# Fitting a minibinder to 8-oxo-dGTP diphosphatase

How should a small helical protein cover a surface where oily rings sit among charged side chains? Burying nonpolar surface is usually favorable, but stripping water from a charge is costly unless a polar partner takes its place. This site on 8-oxo-dGTP diphosphatase from Bacillota poses that problem, with phenylalanines, tyrosines and prolines alongside lysines, an arginine and an aspartate.

The target sequence is: MKTIHVAAAIIQRDGKIMIAKRGYGPFKGLYEFPGGKLEPGETAREALKRELQEELHANIAIERFFYHAHYLYPDFILEMDCYLCHLLDDHLTLLEHLDYRWIEPQADHDDIQWVPADRQVIEEIQKQGV

The starting binder, with 63 residues and three helices, is: NPEEEARNRAEARTIVEALLRQVEAEDAPDPEALFFERFSQIARGTPNPGLRDALLDVFFEYI

Every structure and effect on binding described here comes from a model's predictions, and none is measured. Each variant makes one change to the binder and is compared with the parent sequence, meaning the best design so far.

## 1. What does E61->D do in helix 3?

Result: The variant ranks about level with the parent sequence, which stays in place.

Binder E61 only grazes target Y24 and K37, and aspartate does the same. The side chain loses one carbon but keeps its negative charge, so its exact reach seems unimportant.

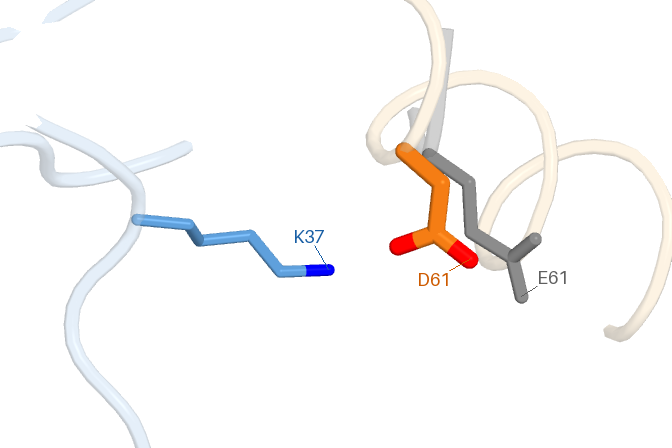
E61->D beside target K37, with the old side chain in gray, the new one in orange and the target in blue. These views use one predicted model apiece and draw its polar contacts as dashes; the text counts only contacts that most of the models share.

## 2. How does A43->M fare in helix 2?

Result: Computed binding goes up sharply, and M43 joins the parent sequence.

Alanine has no lasting contact with the target, whereas methionine reaches target D75 and packs against it. The long, flexible side chain probably fills space that a methyl group leaves empty. Contacts also appear elsewhere: binder E24 forms a salt bridge with target K28, binder E32 meets target P116, and binder L56 meets target K2.

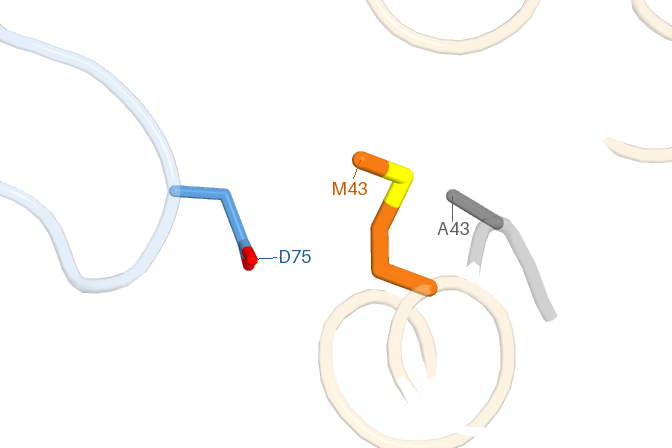
A43->M shown with target D75.

## 3. What follows from Y62->A in helix 3?

Result: This variant scores far below the parent sequence, so Y62 stays.

The tyrosine lies against target Y24 and G25 and makes a backbone hydrogen bond to target R22. With alanine, the binder cannot be placed reliably, leaving no new contacts to interpret. Alanine has the same backbone groups, which suggests that the missing ring is the problem.

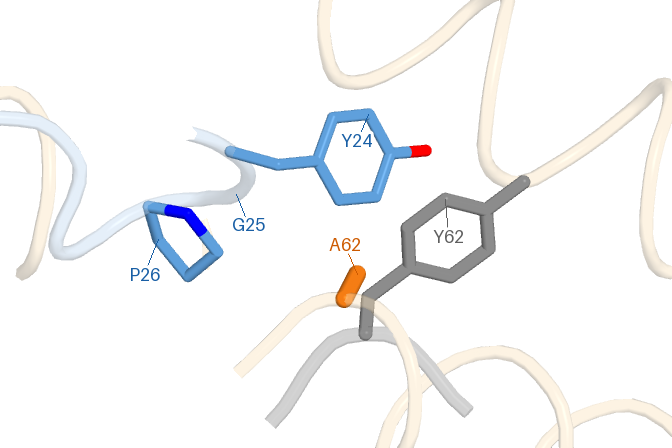
Y62->A near target Y24, G25 and P26.

## 4. What is the effect of E32->A in helix 2?

Result: The variant ranks better, and A32 is carried forward alongside M43.

Glutamate rests against target F27 and P116, while alanine keeps only the F27 contact. Neither target side chain can compensate for a negative charge, so a small nonpolar group may be cheaper to bury here, even though it touches less.

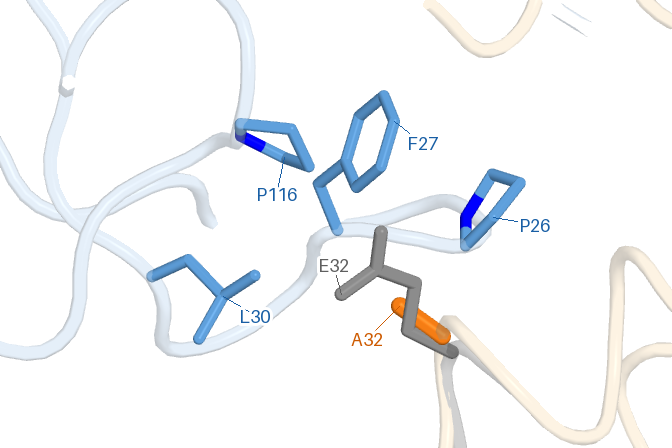
E32->A among target P26, F27, L30 and P116.

## 5. What happens with S40->M in helix 2?

Result: The change is predicted to diminish binding greatly and is set aside.

Binder S40 hydrogen bonds to target D75, and the methionine variant has no dependable predicted placement. A likely explanation is that methionine removes the carboxylate's polar partner while adding bulk where a small hydroxyl fits. The residue that suits binder position 43 is thus a poor match just one helical turn away.

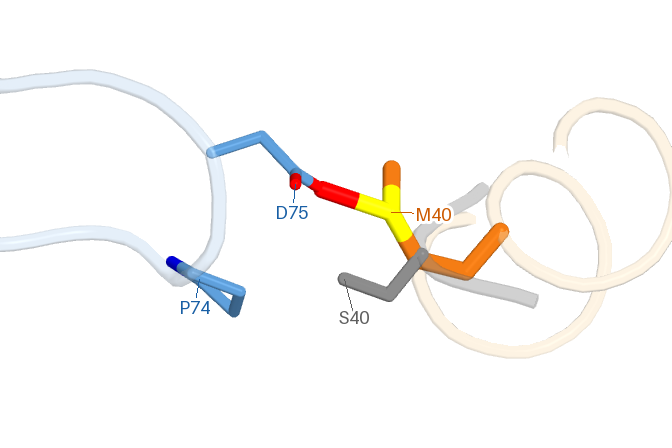
S40->M next to target P74 and D75.

## 6. Where does T14->V in helix 1 rank?

Result: It ranks about the same, and the parent sequence keeps T14.

Valine replaces threonine's hydroxyl with a methyl group and preserves its branched shape. Neither residue holds a contact with the target, consistent with the flat outcome.

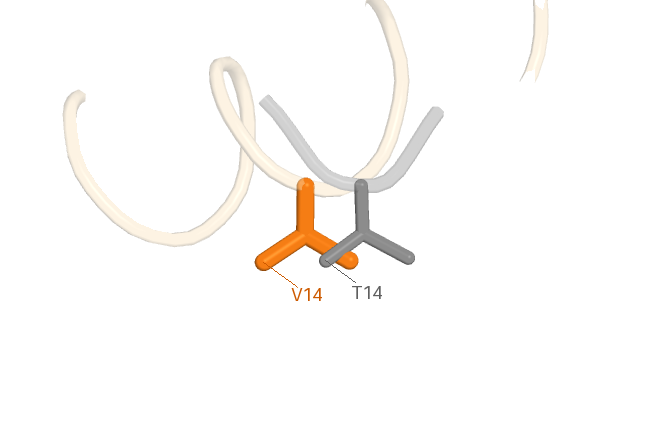
T14->V, with no target residue close enough to draw.

## 7. How does L20->Q in helix 1 compare?

Result: Computed binding goes down steeply, so L20 is retained.

Leucine covers G25 and P26 in a target loop. Glutamine still touches target G25 and even hydrogen bonds to its backbone, but loses the proline. Elsewhere, binder F36 gains target P26 and loses target F76, binder L20's partner P26 loses its contact with binder F59, and binder I63 leaves target I4. The new hydrogen bond apparently cannot repay the lost nonpolar packing.

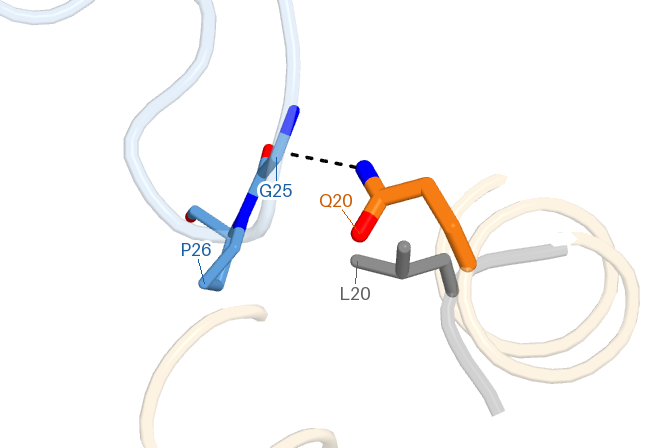
L20->Q beside target G25 and P26.

## 8. What does P47->E do in a binder loop?

Result: Predicted binding is essentially unchanged, and the change is not adopted.

Exchanging rigid proline for flexible, charged glutamate is a large chemical step. However, neither engages the target in any sustained way, which may be why the position accepts both.

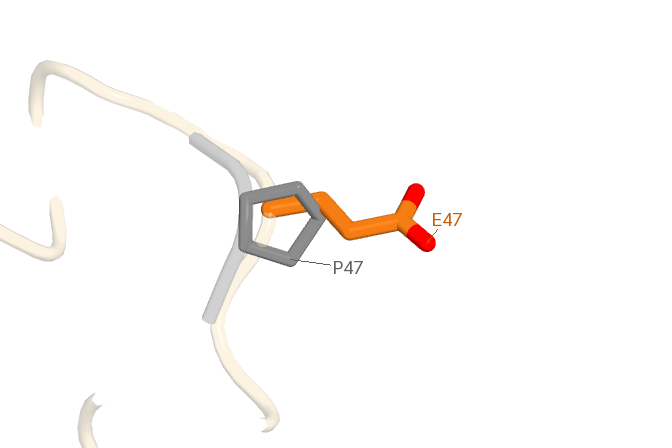
P47->E, with no target residue within drawing range.

## 9. What comes of F35->I in helix 2?

Result: The variant ranks lower, leaving F35 in place.

Both side chains pack against target P26. Binder F36 also picks up that proline, while binder I63 loses target I4. Aromatic faces often pair well with proline rings, so branched isoleucine may offer a poorer version of the same contact.

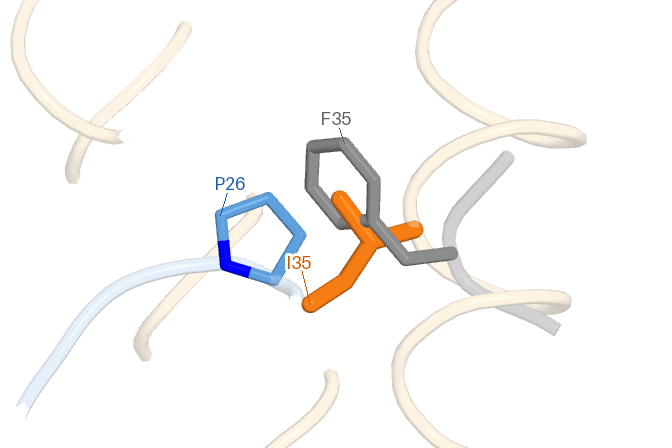
F35->I shown with target P26.

## 10. How does F60->S fare in helix 3?

Result: It scores below the parent sequence and is dropped.

Phenylalanine sits against target I4 and F76, both nonpolar strand residues. Serine keeps the I4 contact and both touches and hydrogen bonds to target K37, but no longer reaches F76. Binder L56 gains target D75, and binder I63 loses target P26. As at binder position 20, a polar bond seems an inadequate substitute for hydrophobic coverage.

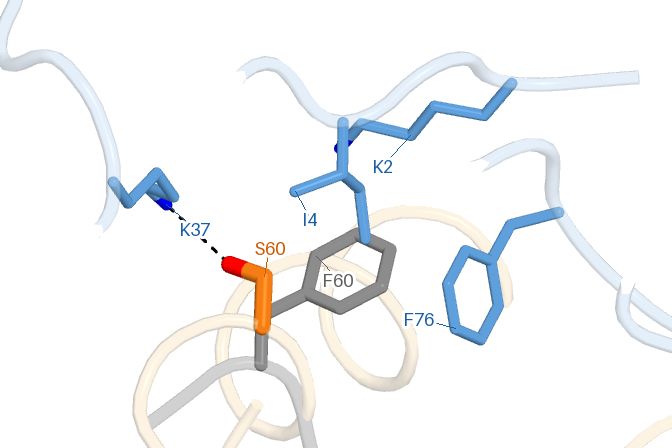
F60->S among target K2, I4, K37 and F76.

## 11. What is the effect of E61->M in helix 3?

Result: The change is predicted to diminish binding, so E61 remains.

Glutamate only brushes target Y24, and methionine only brushes target Y24 and K37. These contacts do not explain the decline. Since aspartate is tolerated here, the negative charge may contribute, perhaps through longer-range attraction to the target's basic residues.

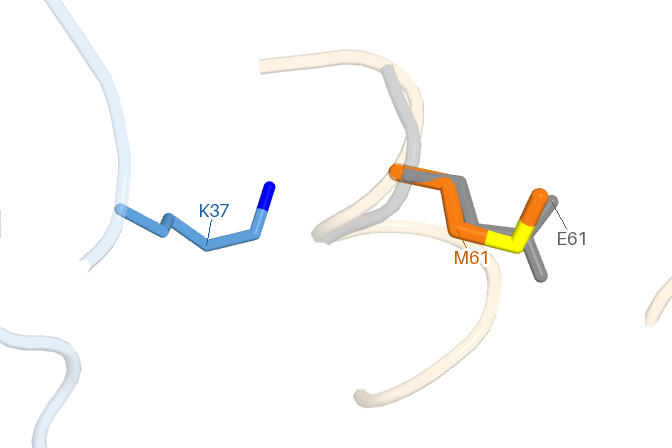
E61->M near target K37.

## 12. What happens with F59->L in helix 3?

Result: The variant scores far above the parent sequence and replaces it, adding L59 to A32 and M43.

Phenylalanine contacts target P26 and F76, while leucine contacts only F76. Around it, binder F36 gains target P26 and binder L56 gains target D75 and F76, although binder I63 loses target P26 and F76. The smaller side chain may let its neighbors settle more comfortably while keeping the patch nonpolar.

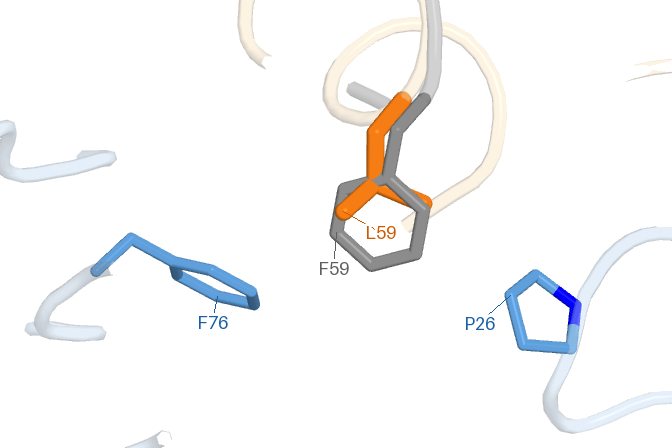
F59->L beside target P26 and F76.

## 13. Where does L56->R in helix 3 rank?

Result: It ranks worse, and the parent sequence keeps L56.

Leucine now nestles against target K2, D75 and F76. Arginine merely skims K2 and D75, forming no salt bridge with the aspartate despite its opposite charge. New contacts from binder F39 to target D75 and from binder I63 to target F76 do not make up the difference. Compact nonpolar packing appears to suit this spot.

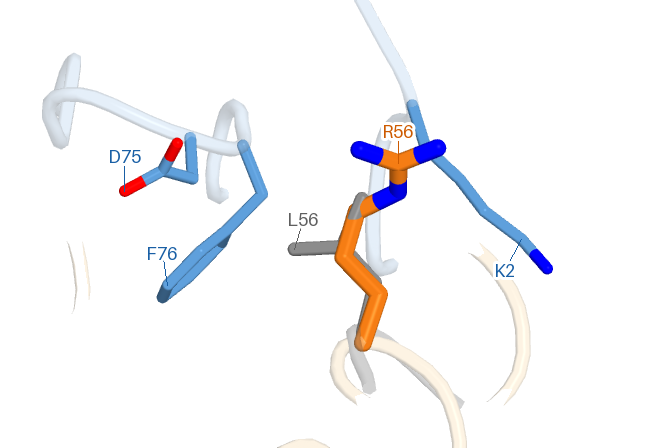
L56->R with target K2, D75 and F76.

## 14. What follows from F36->W in helix 2?

Result: Computed binding goes down, so F36 stays.

Both rings contact target P26, F27, Y73 and F76. With tryptophan, however, binder S40 loses its hydrogen bond to target D75, and binder A32 loses target F27. Binder R52 and D53 form salt bridges with target D75 and K2, respectively, and binder I63 regains target P26. The larger ring plausibly shifts the interface at a cost that outweighs these additions.

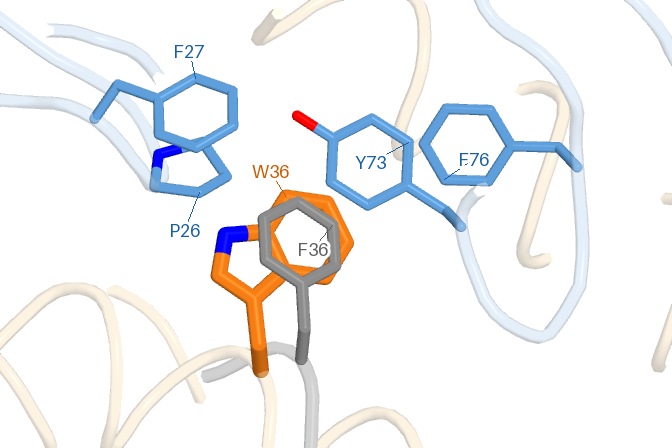
F36->W among target P26, F27, Y73 and F76.

## 15. How does V16->I in helix 1 compare?

Result: The two sequences score about equally, and V16 is kept.

Isoleucine adds one carbon to an already branched, nonpolar side chain. Neither residue has a persistent target contact, so the interface probably feels little difference.

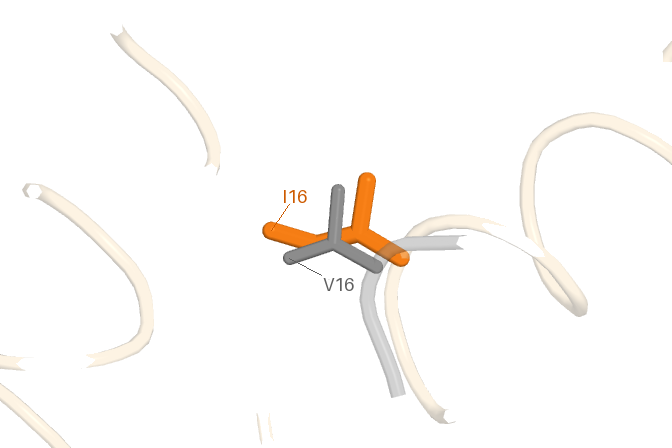
V16->I, with no target residue near enough to show.

## 16. What does D57->E do in helix 3?

Result: Computed binding holds about steady, and the parent sequence stands.

Either acid forms a salt bridge with target K2. In the variant, binder D53 also packs against that lysine and pairs with its charge. Neither the longer reach nor the additional pairing brings a clear benefit.

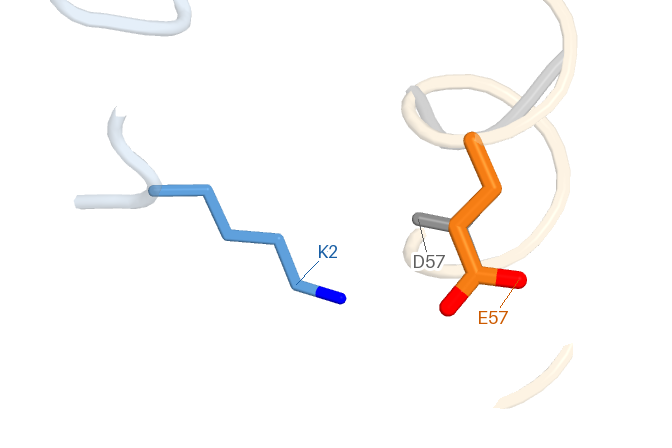
D57->E beside target K2.

## 17. What comes of D57->W at the same position?

Result: The ranking hardly moves, so D57 remains.

Tryptophan gives up the salt bridge to target K2 and finds no stable contact of its own. Binder L56 loses target D75, and binder F60 loses target K2. Meanwhile, binder D53 forms a salt bridge with that lysine, which may compensate. The bridge from position 57 therefore looks dispensable.

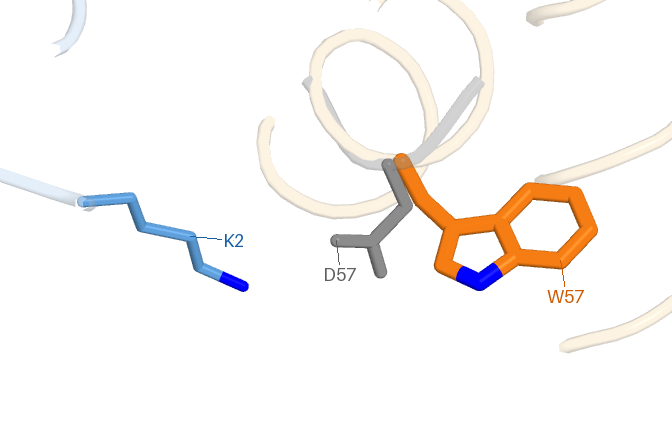
D57->W shown with target K2.

## 18. How does L56->K fare in helix 3?

Result: This variant ranks lower and is not carried forward.

Lysine trades leucine's packing against target K2, D75 and F76 for a glancing touch on D75. Binder M43 also loses target D75. In return, binder F36 meets target P74, binder F39 meets target D75, and binder F60 makes a backbone hydrogen bond to target K37. As with arginine, a long, charged side chain seems unable to replace leucine's fit.

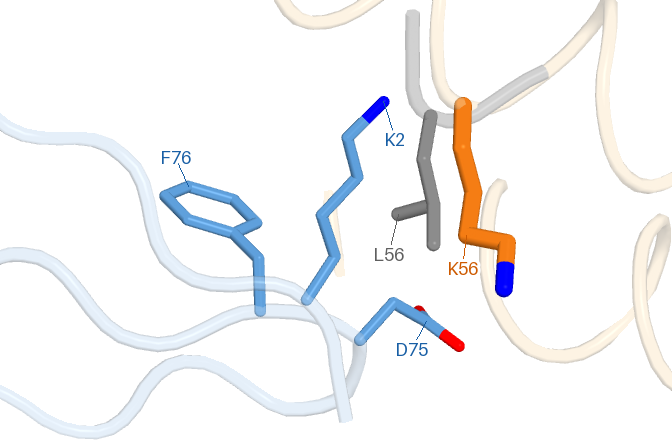
L56->K near target K2, D75 and F76.

## The resulting design

The best design carries E32->A/A43->M/F59->L and ranks far better than the start, with a confidently predicted interface.

Its sequence is: NPEEEARNRAEARTIVEALLRQVEAEDAPDPAALFFERFSQIMRGTPNPGLRDALLDVLFEYI

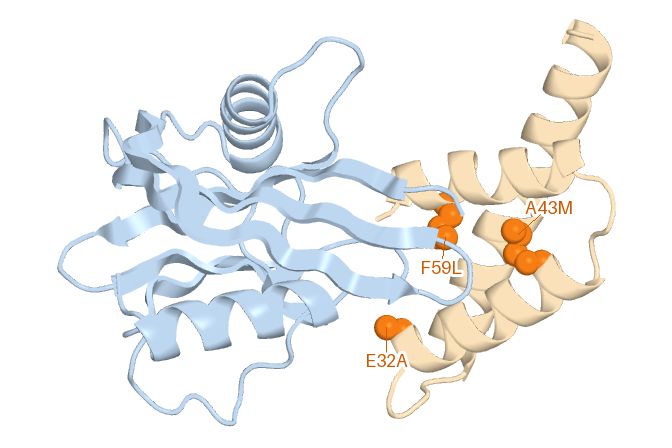
The whole final complex, with the target in pale blue, the binder in pale orange and the side chains that differ from the start as orange spheres.

## What this target wants from a binder

The predictions favor nonpolar coverage of two neighboring patches. On the target loop from Y24 to F27, they prefer binder L20 and the aromatic rings of F35, F36 and Y62, with alanine over glutamate at position 32. Around target I4 and F76, they favor binder L56, L59 and F60. Size matters too: leucine outranks phenylalanine at position 59, and phenylalanine outranks tryptophan at position 36.

At target D75, the favored arrangement pairs a small hydrogen bond donor, binder S40, with a longer packing side chain, binder M43. Either acid suits binder position 61, while positions 14, 16, 47 and 57 tolerate the changes tried.

The predictions argue most strongly against alanine at binder position 62, methionine at 40 and glutamine at 20. They also disfavor isoleucine at 35, a positive charge at 56, serine at 60 and methionine at 61. In these variants, a new hydrogen bond does not make up for lost hydrophobic packing.